The target is a KTSC domain-containing protein from Paracoccaceae.

Target sequence: MPEVKSKMFSHVDYENGTLKVTMHGGKVYHHDGVPEATYKSLLASPSVGQFYNGQIKTKHPHRKNT

Starting antibody Fv: VH: EVQLVESGGGLVQPGGSLRLSCAASGFDVKYALQHWVRKAPGKGLEWVARIIPVLDDIRYADSVKGRFTISADTSKNTAYLQMNSLRAEDTAVYYCSRWQNEGGQLTQYWGQGTLVTVSS VL: DIQMTQSPSSLSASVGDRVTITCRASQDIDGALAWYQEKPGKAPKLLIYSAKYLASGVPSRFSGSRSGTDFTLTISSLQPEDFATYYCQQLYSDTLTFGQGTKVEIK

A model of the two together, with the target as the first chain:
Amino acid sequence: MPEVKSKMFSHVDYENGTLKVTMHGGKVYHHDGVPEATYKSLLASPSVGQFYNGQIKTKHPHRKNT
Amino acid sequence: EVQLVESGGGLVQPGGSLRLSCAASGFDVKYALQHWVRKAPGKGLEWVARIIPVLDDIRYADSVKGRFTISADTSKNTAYLQMNSLRAEDTAVYYCSRWQNEGGQLTQYWGQGTLVTVSS
Amino acid sequence: DIQMTQSPSSLSASVGDRVTITCRASQDIDGALAWYQEKPGKAPKLLIYSAKYLASGVPSRFSGSRSGTDFTLTISSLQPEDFATYYCQQLYSDTLTFGQGTKVEIK
């Protein structure tokens, strides 16, 4: 289970092209259509928040009805 | 065994060009965040450039923007720094480094450095 | 660019002393800060990432902490091999700036 060391996130999970990010406040976002290569690069980032905002949030919008 | 090896440093006149290479072994550069950092004589560390190869996401320090180009060839597991319009102030030991996730913990690898001297 | 101001620029300490180095960011960097040790003729070595996490193989006498935009590296009991220059680096913005460095000299 990959725990990320970030002020923004407590955890990230990845399955079948969907990135699930868990915020420290408990809110969960699902991002569909995220390539595995992008997920692996996120895990290697020393600034997960910056990576997320630049490569995930804007390019793979989270699900609107959850 | 994980290794980063820089090459391509040397003596060059102002206005000249050099291409630095950072060959990686023991791990895949494709997912890494590849950085170049330099240390000039009598000065501190200065970040130069970063690439995320799989995303082609590139950033430069203002001091080198427009003159230096970072790239990666994932098939050769190698990152490059093309340095054009070199100045005396670019004289430094250039290090490549790589961030990697290993079992949920971040690790950073460094090469040994390659010396670039820009002098008339 | 985000400026990283380290203090002090240098210090002298004895083996066994507690040493504290501070790095202040010019704006919020969301804890995206690393600490490095540099010795002459060698590549920098990562000590701390994400402000407070100890890198693999780094002795537990090193620790990092954060209060707002102020970041602290602490060496709880200085050892002879800790003579070096220490740098912080912010990893938050598009330009990944280092602090100016702090030289630690053994008395």

Every structure here is computed rather than measured, as is every judgement that an edit strengthens, weakens or preserves binding.

The first mutant combines H:p.Ile52Leu + L:p.Tyr53His + L:p.Tyr92Gln, in CDR-H2, CDR-L2 and CDR-L3. (H: and L: mark the binder's heavy and light chains, each numbered sequentially; unprefixed residues are the target's.) The starting design has no reliable pose, so the old residues have no assignable partners. Introducing these edits lowers predicted affinity. The pose remains uncertain, and no single edit can be blamed.

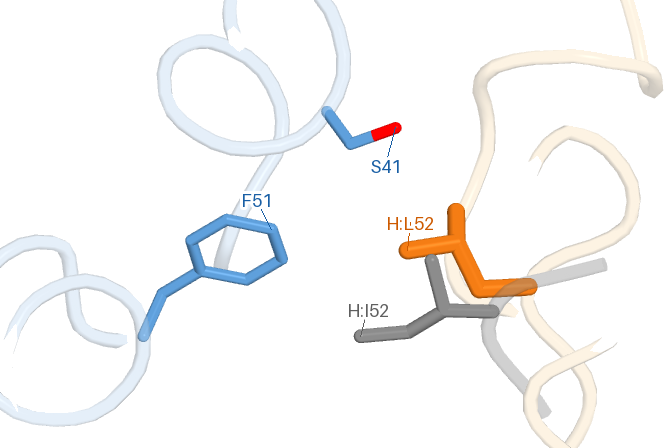
H:p.Ile52Leu near Ser41 and Phe51, with the old side chain gray, the new one orange and target residues blue. Here and below, any dashes link polar atoms that lie close in one sampled model; the text goes by what most predictions agree on, which may be fewer bonds.

The next mutant applies H:p.Ile52Val alone to the starting design, shortening a side chain whose contacts are unknown. If this edit is made, binding is expected to weaken. The model still cannot place the antibody confidently, leaving the loss unexplained.

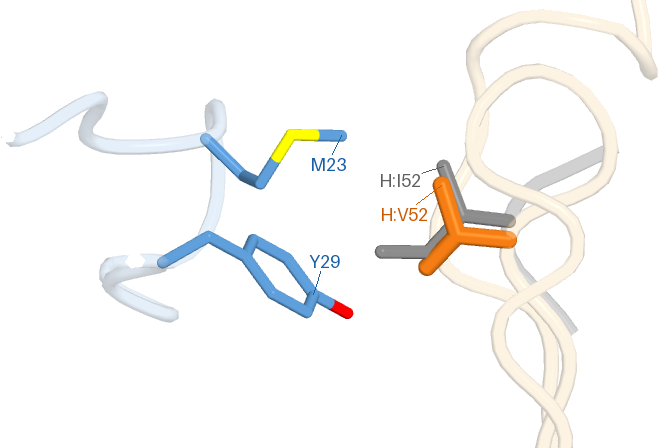
H:p.Ile52Val near Met23 and Tyr29, with the old binder laid onto the new pose.

L:p.Leu91Asn exchanges a hydrophobic CDR-L3 residue, also without known partners, for a polar amide. With this edit, modelled binding weakens. No dependable pose emerges to show why.

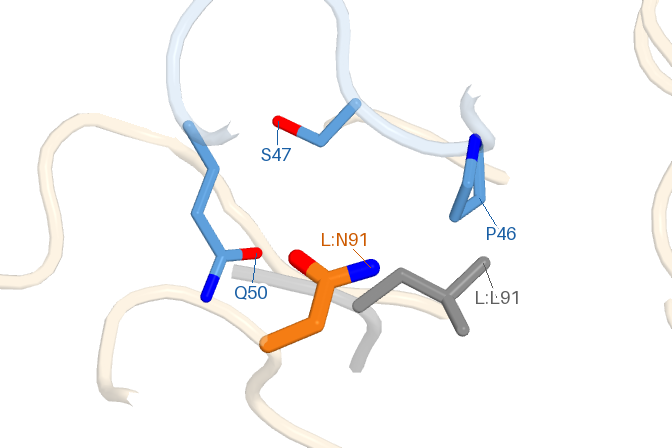
L:p.Leu91Asn beside Pro46, Ser47 and Gln50.

H:p.Leu55Arg puts a long, positive side chain in CDR-H2, replacing a leucine that cannot yet be located on the target. Relative to the starting design, the predicted interaction is weaker. The placement stays unresolved, so no particular clash or repulsion can be inferred.

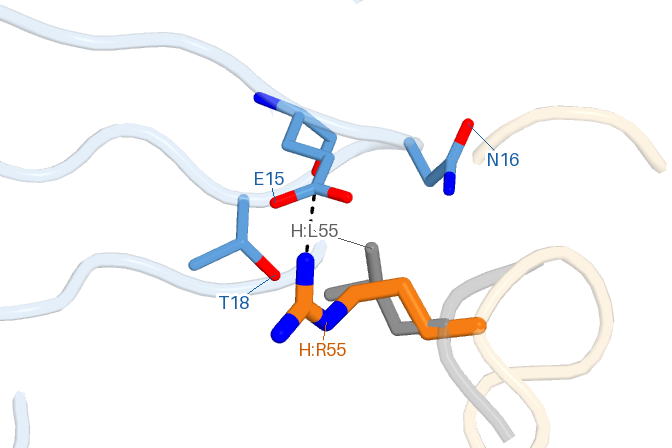
H:p.Leu55Arg near Glu15, Asn16 and Thr18, with the old binder laid onto the new pose.

L:p.Ala32Asp adds a carboxylate in CDR-L1, where the alanine has no established contact. The computed verdict is that it stabilizes binding, and this mutant becomes the best design so far. A confident pose now appears, with L:Asp32 resting against Ser47 in a target loop and hydrogen bonding to it. A carboxylate accepts hydrogen bonds where a methyl group cannot, which may help fix the antibody's orientation.

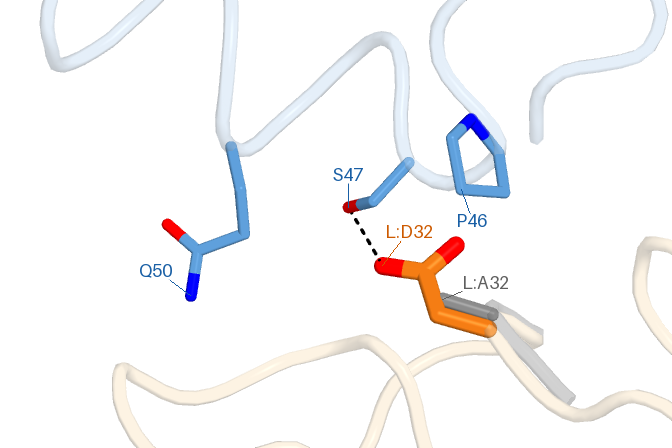
L:p.Ala32Asp beside Pro46, Ser47 and Gln50.

On this background comes H:p.Lys30Ile + L:p.Leu91Asn + L:p.Ser93Tyr. H:Lys30 in CDR-H1 grazes Ser41, while in CDR-L3 L:Leu91 lies against Pro46 and L:Ser93 brushes Gln50. Introducing the edits leaves predicted affinity about the same, and they are not kept. H:Ile30 still grazes Ser41, L:Tyr93 finds no lasting partner, and L:Asn91 retains Pro46 while bonding to Ser47 through its own backbone. Elsewhere, the backbone hydrogen bond from H:Tyr31 to Ser41 disappears, as does packing of H:Leu106 on Ser45 and L:Asp30 on Lys7. Gains and losses may cancel.

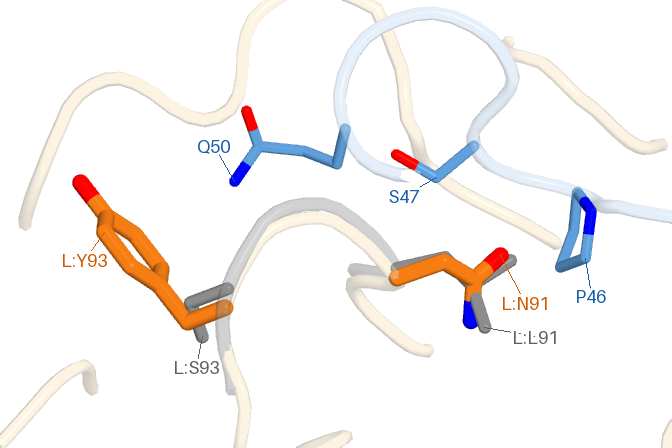
L:p.Leu91Asn + L:p.Ser93Tyr beside Pro46, Ser47 and Gln50.

H:p.Asn101Phe alters a CDR-H3 residue that packs against the helical Leu43 and hydrogen bonds to its backbone. If this edit is made, binding is predicted to weaken sharply, so it is discarded. The confident pose is lost altogether. Phenylalanine has no polar side-chain group, which suggests that a hydrogen bond to the target's backbone matters here.

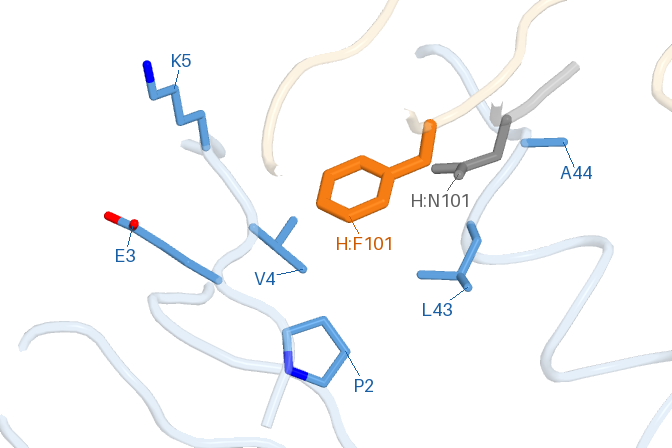
H:p.Asn101Phe among Pro2, Glu3, Val4, Lys5, Leu43 and Ala44.

H:p.Ile52Val is now tried on the design carrying L:Asp32, where the isoleucine touches Phe51 on a target helix. With the edit, computed binding holds steady, and isoleucine stays. Valine no longer reaches Phe51 and only skims Ser41. H:Leu106 leaves Ser45, but the backbone of L:Leu91 gains a hydrogen bond to Ser47, perhaps in compensation. The same edit was unfavorable earlier, so its effect appears to depend on the background.

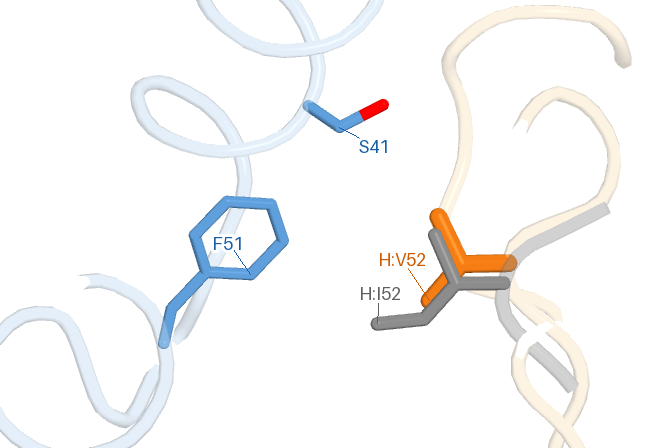
H:p.Ile52Val beside Ser41 and Phe51.

H:p.Val54Ala trims a CDR-H2 side chain that sits against the helical Ala37. Relative to the best design so far, the modelled interaction is stronger, and the edit is carried forward. Alanine keeps the Ala37 contact, and the backbone of L:Leu91 bonds to Ser47. However, the hydrogen bonds from H:Tyr31 to Ser41 and L:Asp32 to Ser47 are lost, along with H:Leu106 packing on Ser45. A smaller residue may sit more comfortably against the helix, but the contacts do not explain the gain.

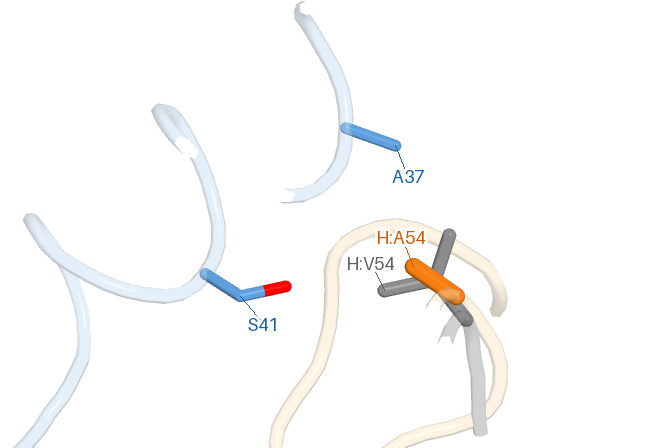
H:p.Val54Ala beside Ala37 and Ser41.

H:p.Asp57Glu lengthens an acidic CDR-H2 residue that hydrogen bonds to Gln55. The prediction is neutral for binding, and aspartate is retained. Glutamate packs against Gln55 and reaches Lys59 to form a salt bridge, but gives up the hydrogen bond. One polar interaction seems simply to replace another.

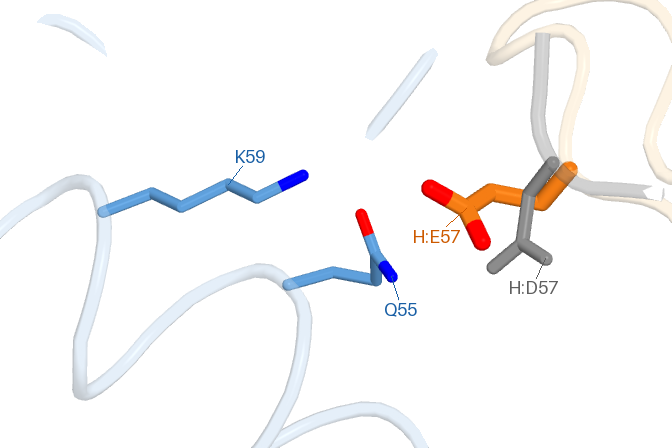
H:p.Asp57Glu beside Gln55 and Lys59.

The next mutant is H:p.Asn101His + L:p.Lys52Asp. The asparagine touches Leu43 and bonds to its backbone, whereas the CDR-L2 lysine has no persistent contact. Introducing the pair raises predicted affinity, and both edits are kept. H:His101 nestles against Val4, Leu43 and Val48, pairs backbone to backbone with Leu43, and hydrogen bonds to the backbone of Ser45. L:Asp52 forms a salt bridge with Lys7. H:Gln100 also bonds to the Leu43 backbone, and the H:Tyr31–Ser41 and L:Asp32–Ser47 bonds return, although H:Ile52 leaves Phe51 and H:Leu106 leaves Ala44 and Pro46. Unlike phenylalanine, histidine offers a ring that can also hydrogen bond, while the charge reversal complements a basic loop. Either edit, or both, could account for the improvement.

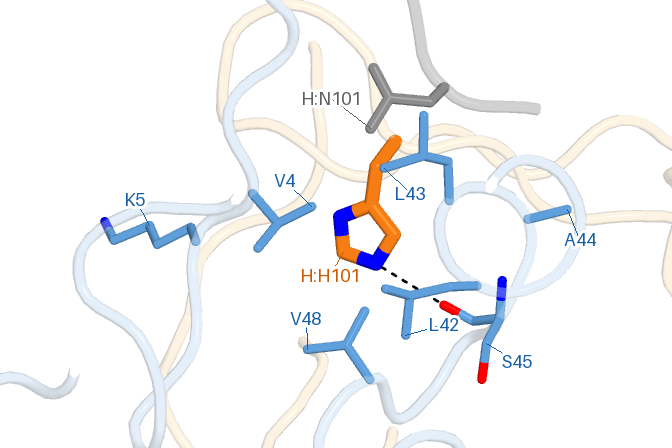
H:p.Asn101His among Val4, Lys5, Leu42, Leu43, Ala44, Ser45 and Val48.

H:p.Tyr31Asp replaces a CDR-H1 aromatic residue that lies against Ala37 and Lys40 and bonds to Ser41 through its backbone. If this edit is made, binding is expected to improve, giving a new best design so far. Aspartate relinquishes Ala37 and Ser41 but stays against Lys40, now in a salt bridge. Pairing the charge of this helical lysine is apparently worth more than the broader contact of tyrosine.

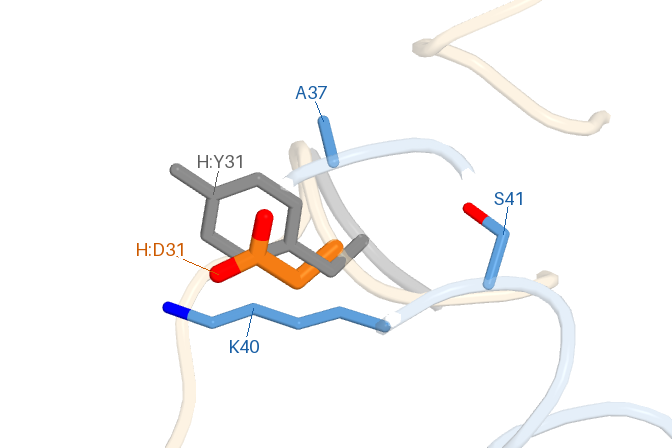
H:p.Tyr31Asp beside Ala37, Lys40 and Ser41.

L:p.Ser50Tyr enlarges a CDR-L2 residue whose backbone hydrogen bonds to Lys7. With the edit, predicted binding is essentially unchanged, and serine remains. Tyrosine covers Lys5, Ser6 and Pro46 and bonds to the Pro46 backbone, and L:Tyr49 meets Lys5. Yet the bond to Lys7 goes, and L:Tyr53 loses its hold on Ser6 and Lys7. The new ring probably redistributes contact along this loop without a net benefit.

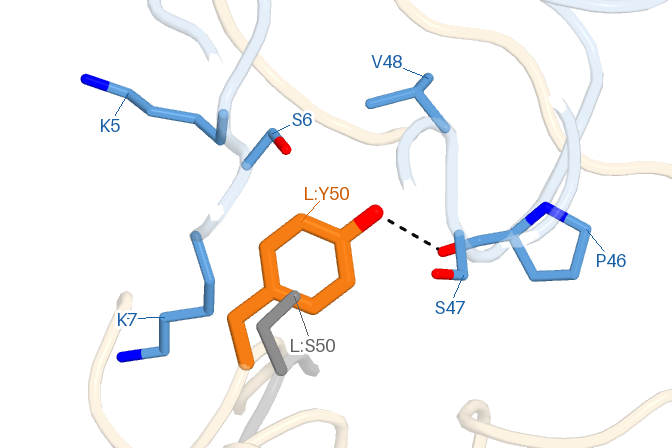
L:p.Ser50Tyr among Lys5, Ser6, Lys7, Pro46, Ser47 and Val48.

H:p.Trp99Phe + H:p.Gln108Asn + L:p.Gly31Ser changes CDR-H3 and CDR-L1 together. Of the old residues, only the tryptophan engages the target steadily, at Pro46. Relative to the best design so far, the computed interaction is stronger, and all three edits are adopted. H:Phe99 preserves the Pro46 contact, H:Asn108 makes no stable contact, and L:Ser31 now touches Lys7, while L:Ser50 loses its backbone bond to that lysine. A smaller ring seems sufficient against the proline, and the serine may add useful packing, but their contributions cannot be separated.

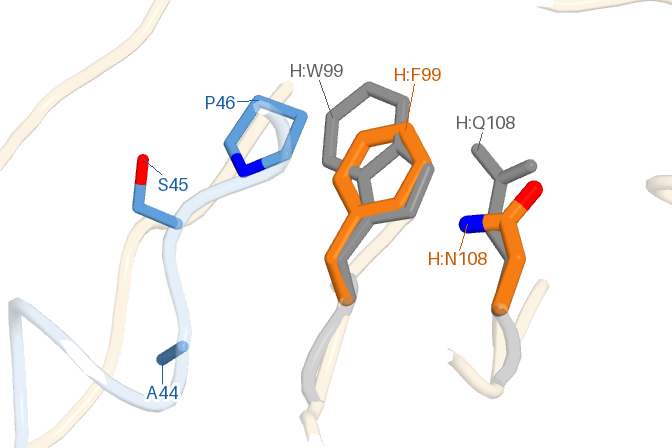
H:p.Trp99Phe + H:p.Gln108Asn near Ala44, Ser45 and Pro46.

H:p.Leu55Ile moves the branch point of a CDR-H2 side chain that rests on Phe51 and Gln55. The modelled effect on binding is neutral, and leucine is kept. Isoleucine contacts only Gln55, and H:Asp57 loses its hydrogen bond to that residue. That these losses cost so little suggests some tolerance in this region.

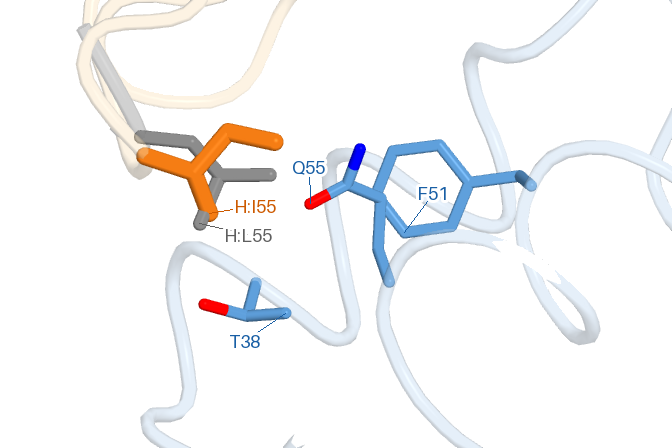
H:p.Leu55Ile beside Thr38, Phe51 and Gln55.

H:p.Lys30Asp reverses the charge of a CDR-H1 lysine that now lies close to the similarly charged Lys40. Introducing it lowers predicted affinity, so lysine stays. Aspartate makes only glancing contact with Ala37 and Ser41 and forms no salt bridge. Placing it next to H:Asp31 may crowd negative charges, though the contacts themselves do not account for the loss.

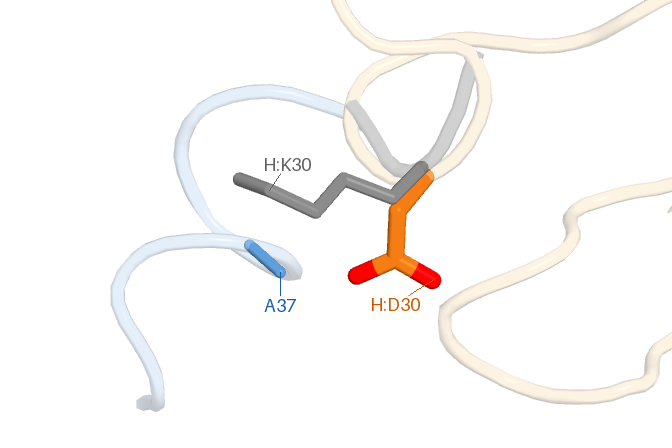
H:p.Lys30Asp near Ala37.

The best design overall therefore carries H:p.Tyr31Asp + H:p.Val54Ala + H:p.Trp99Phe + H:p.Asn101His + H:p.Gln108Asn + L:p.Gly31Ser + L:p.Ala32Asp + L:p.Lys52Asp. It has a confidently modelled interface and is predicted to bind far better than the starting design.

Final sequence: VH: EVQLVESGGGLVQPGGSLRLSCAASGFDVKDALQHWVRKAPGKGLEWVARIIPALDDIRYADSVKGRFTISADTSKNTAYLQMNSLRAEDTAVYYCSRFQHEGGQLTNYWGQGTLVTVSS VL: DIQMTQSPSSLSASVGDRVTITCRASQDIDSDLAWYQEKPGKAPKLLIYSADYLASGVPSRFSGSRSGTDFTLTISSLQPEDFATYYCQQLYSDTLTFGQGTKVEIK

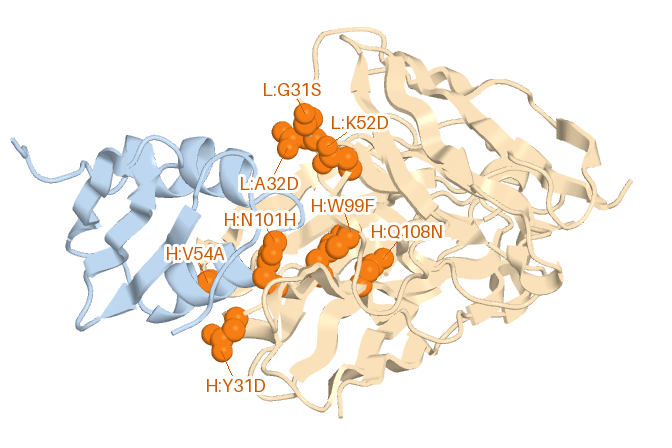
The whole final complex, with the target pale blue, the binder pale orange and side chains that differ from the start shown as orange spheres.

Against this target, the predictions favor well-placed acidic residues around a compact hydrophobic center. Aspartate suits H:31 opposite Lys40 and L:32 opposite Ser47 and Gln50, each supported by a single edit. L:Asp52 pairs with Lys7, though it was tested only in combination. At H:101, the favored side chain both packs among Val4, Leu43 and Val48 and hydrogen bonds to the target's backbone, as histidine does, with H:Gln100 bonding to Leu43 alongside.

Nonpolar residues cover much of the remaining site: H:Phe99 and L:Leu91 on Pro46, H:Leu33 on Ser41, Ala44 and Ser45, H:Ile52 and H:Leu55 on Phe51, and a small alanine at H:54 against Ala37. L:Tyr53 lies along Lys5 to Lys7, helped at Lys7 by serines at L:31 and L:50, while L:Tyr92 meets Gln50 and H:Asp57 bonds to Gln55.

The predictions argue most strongly against phenylalanine at H:101. They also disfavor aspartate at H:30, showing that proximity to a target lysine does not by itself justify an acid. Larger side chains at L:50 and H:57 bring no expected benefit, apparently because their new contacts come at the expense of existing ones.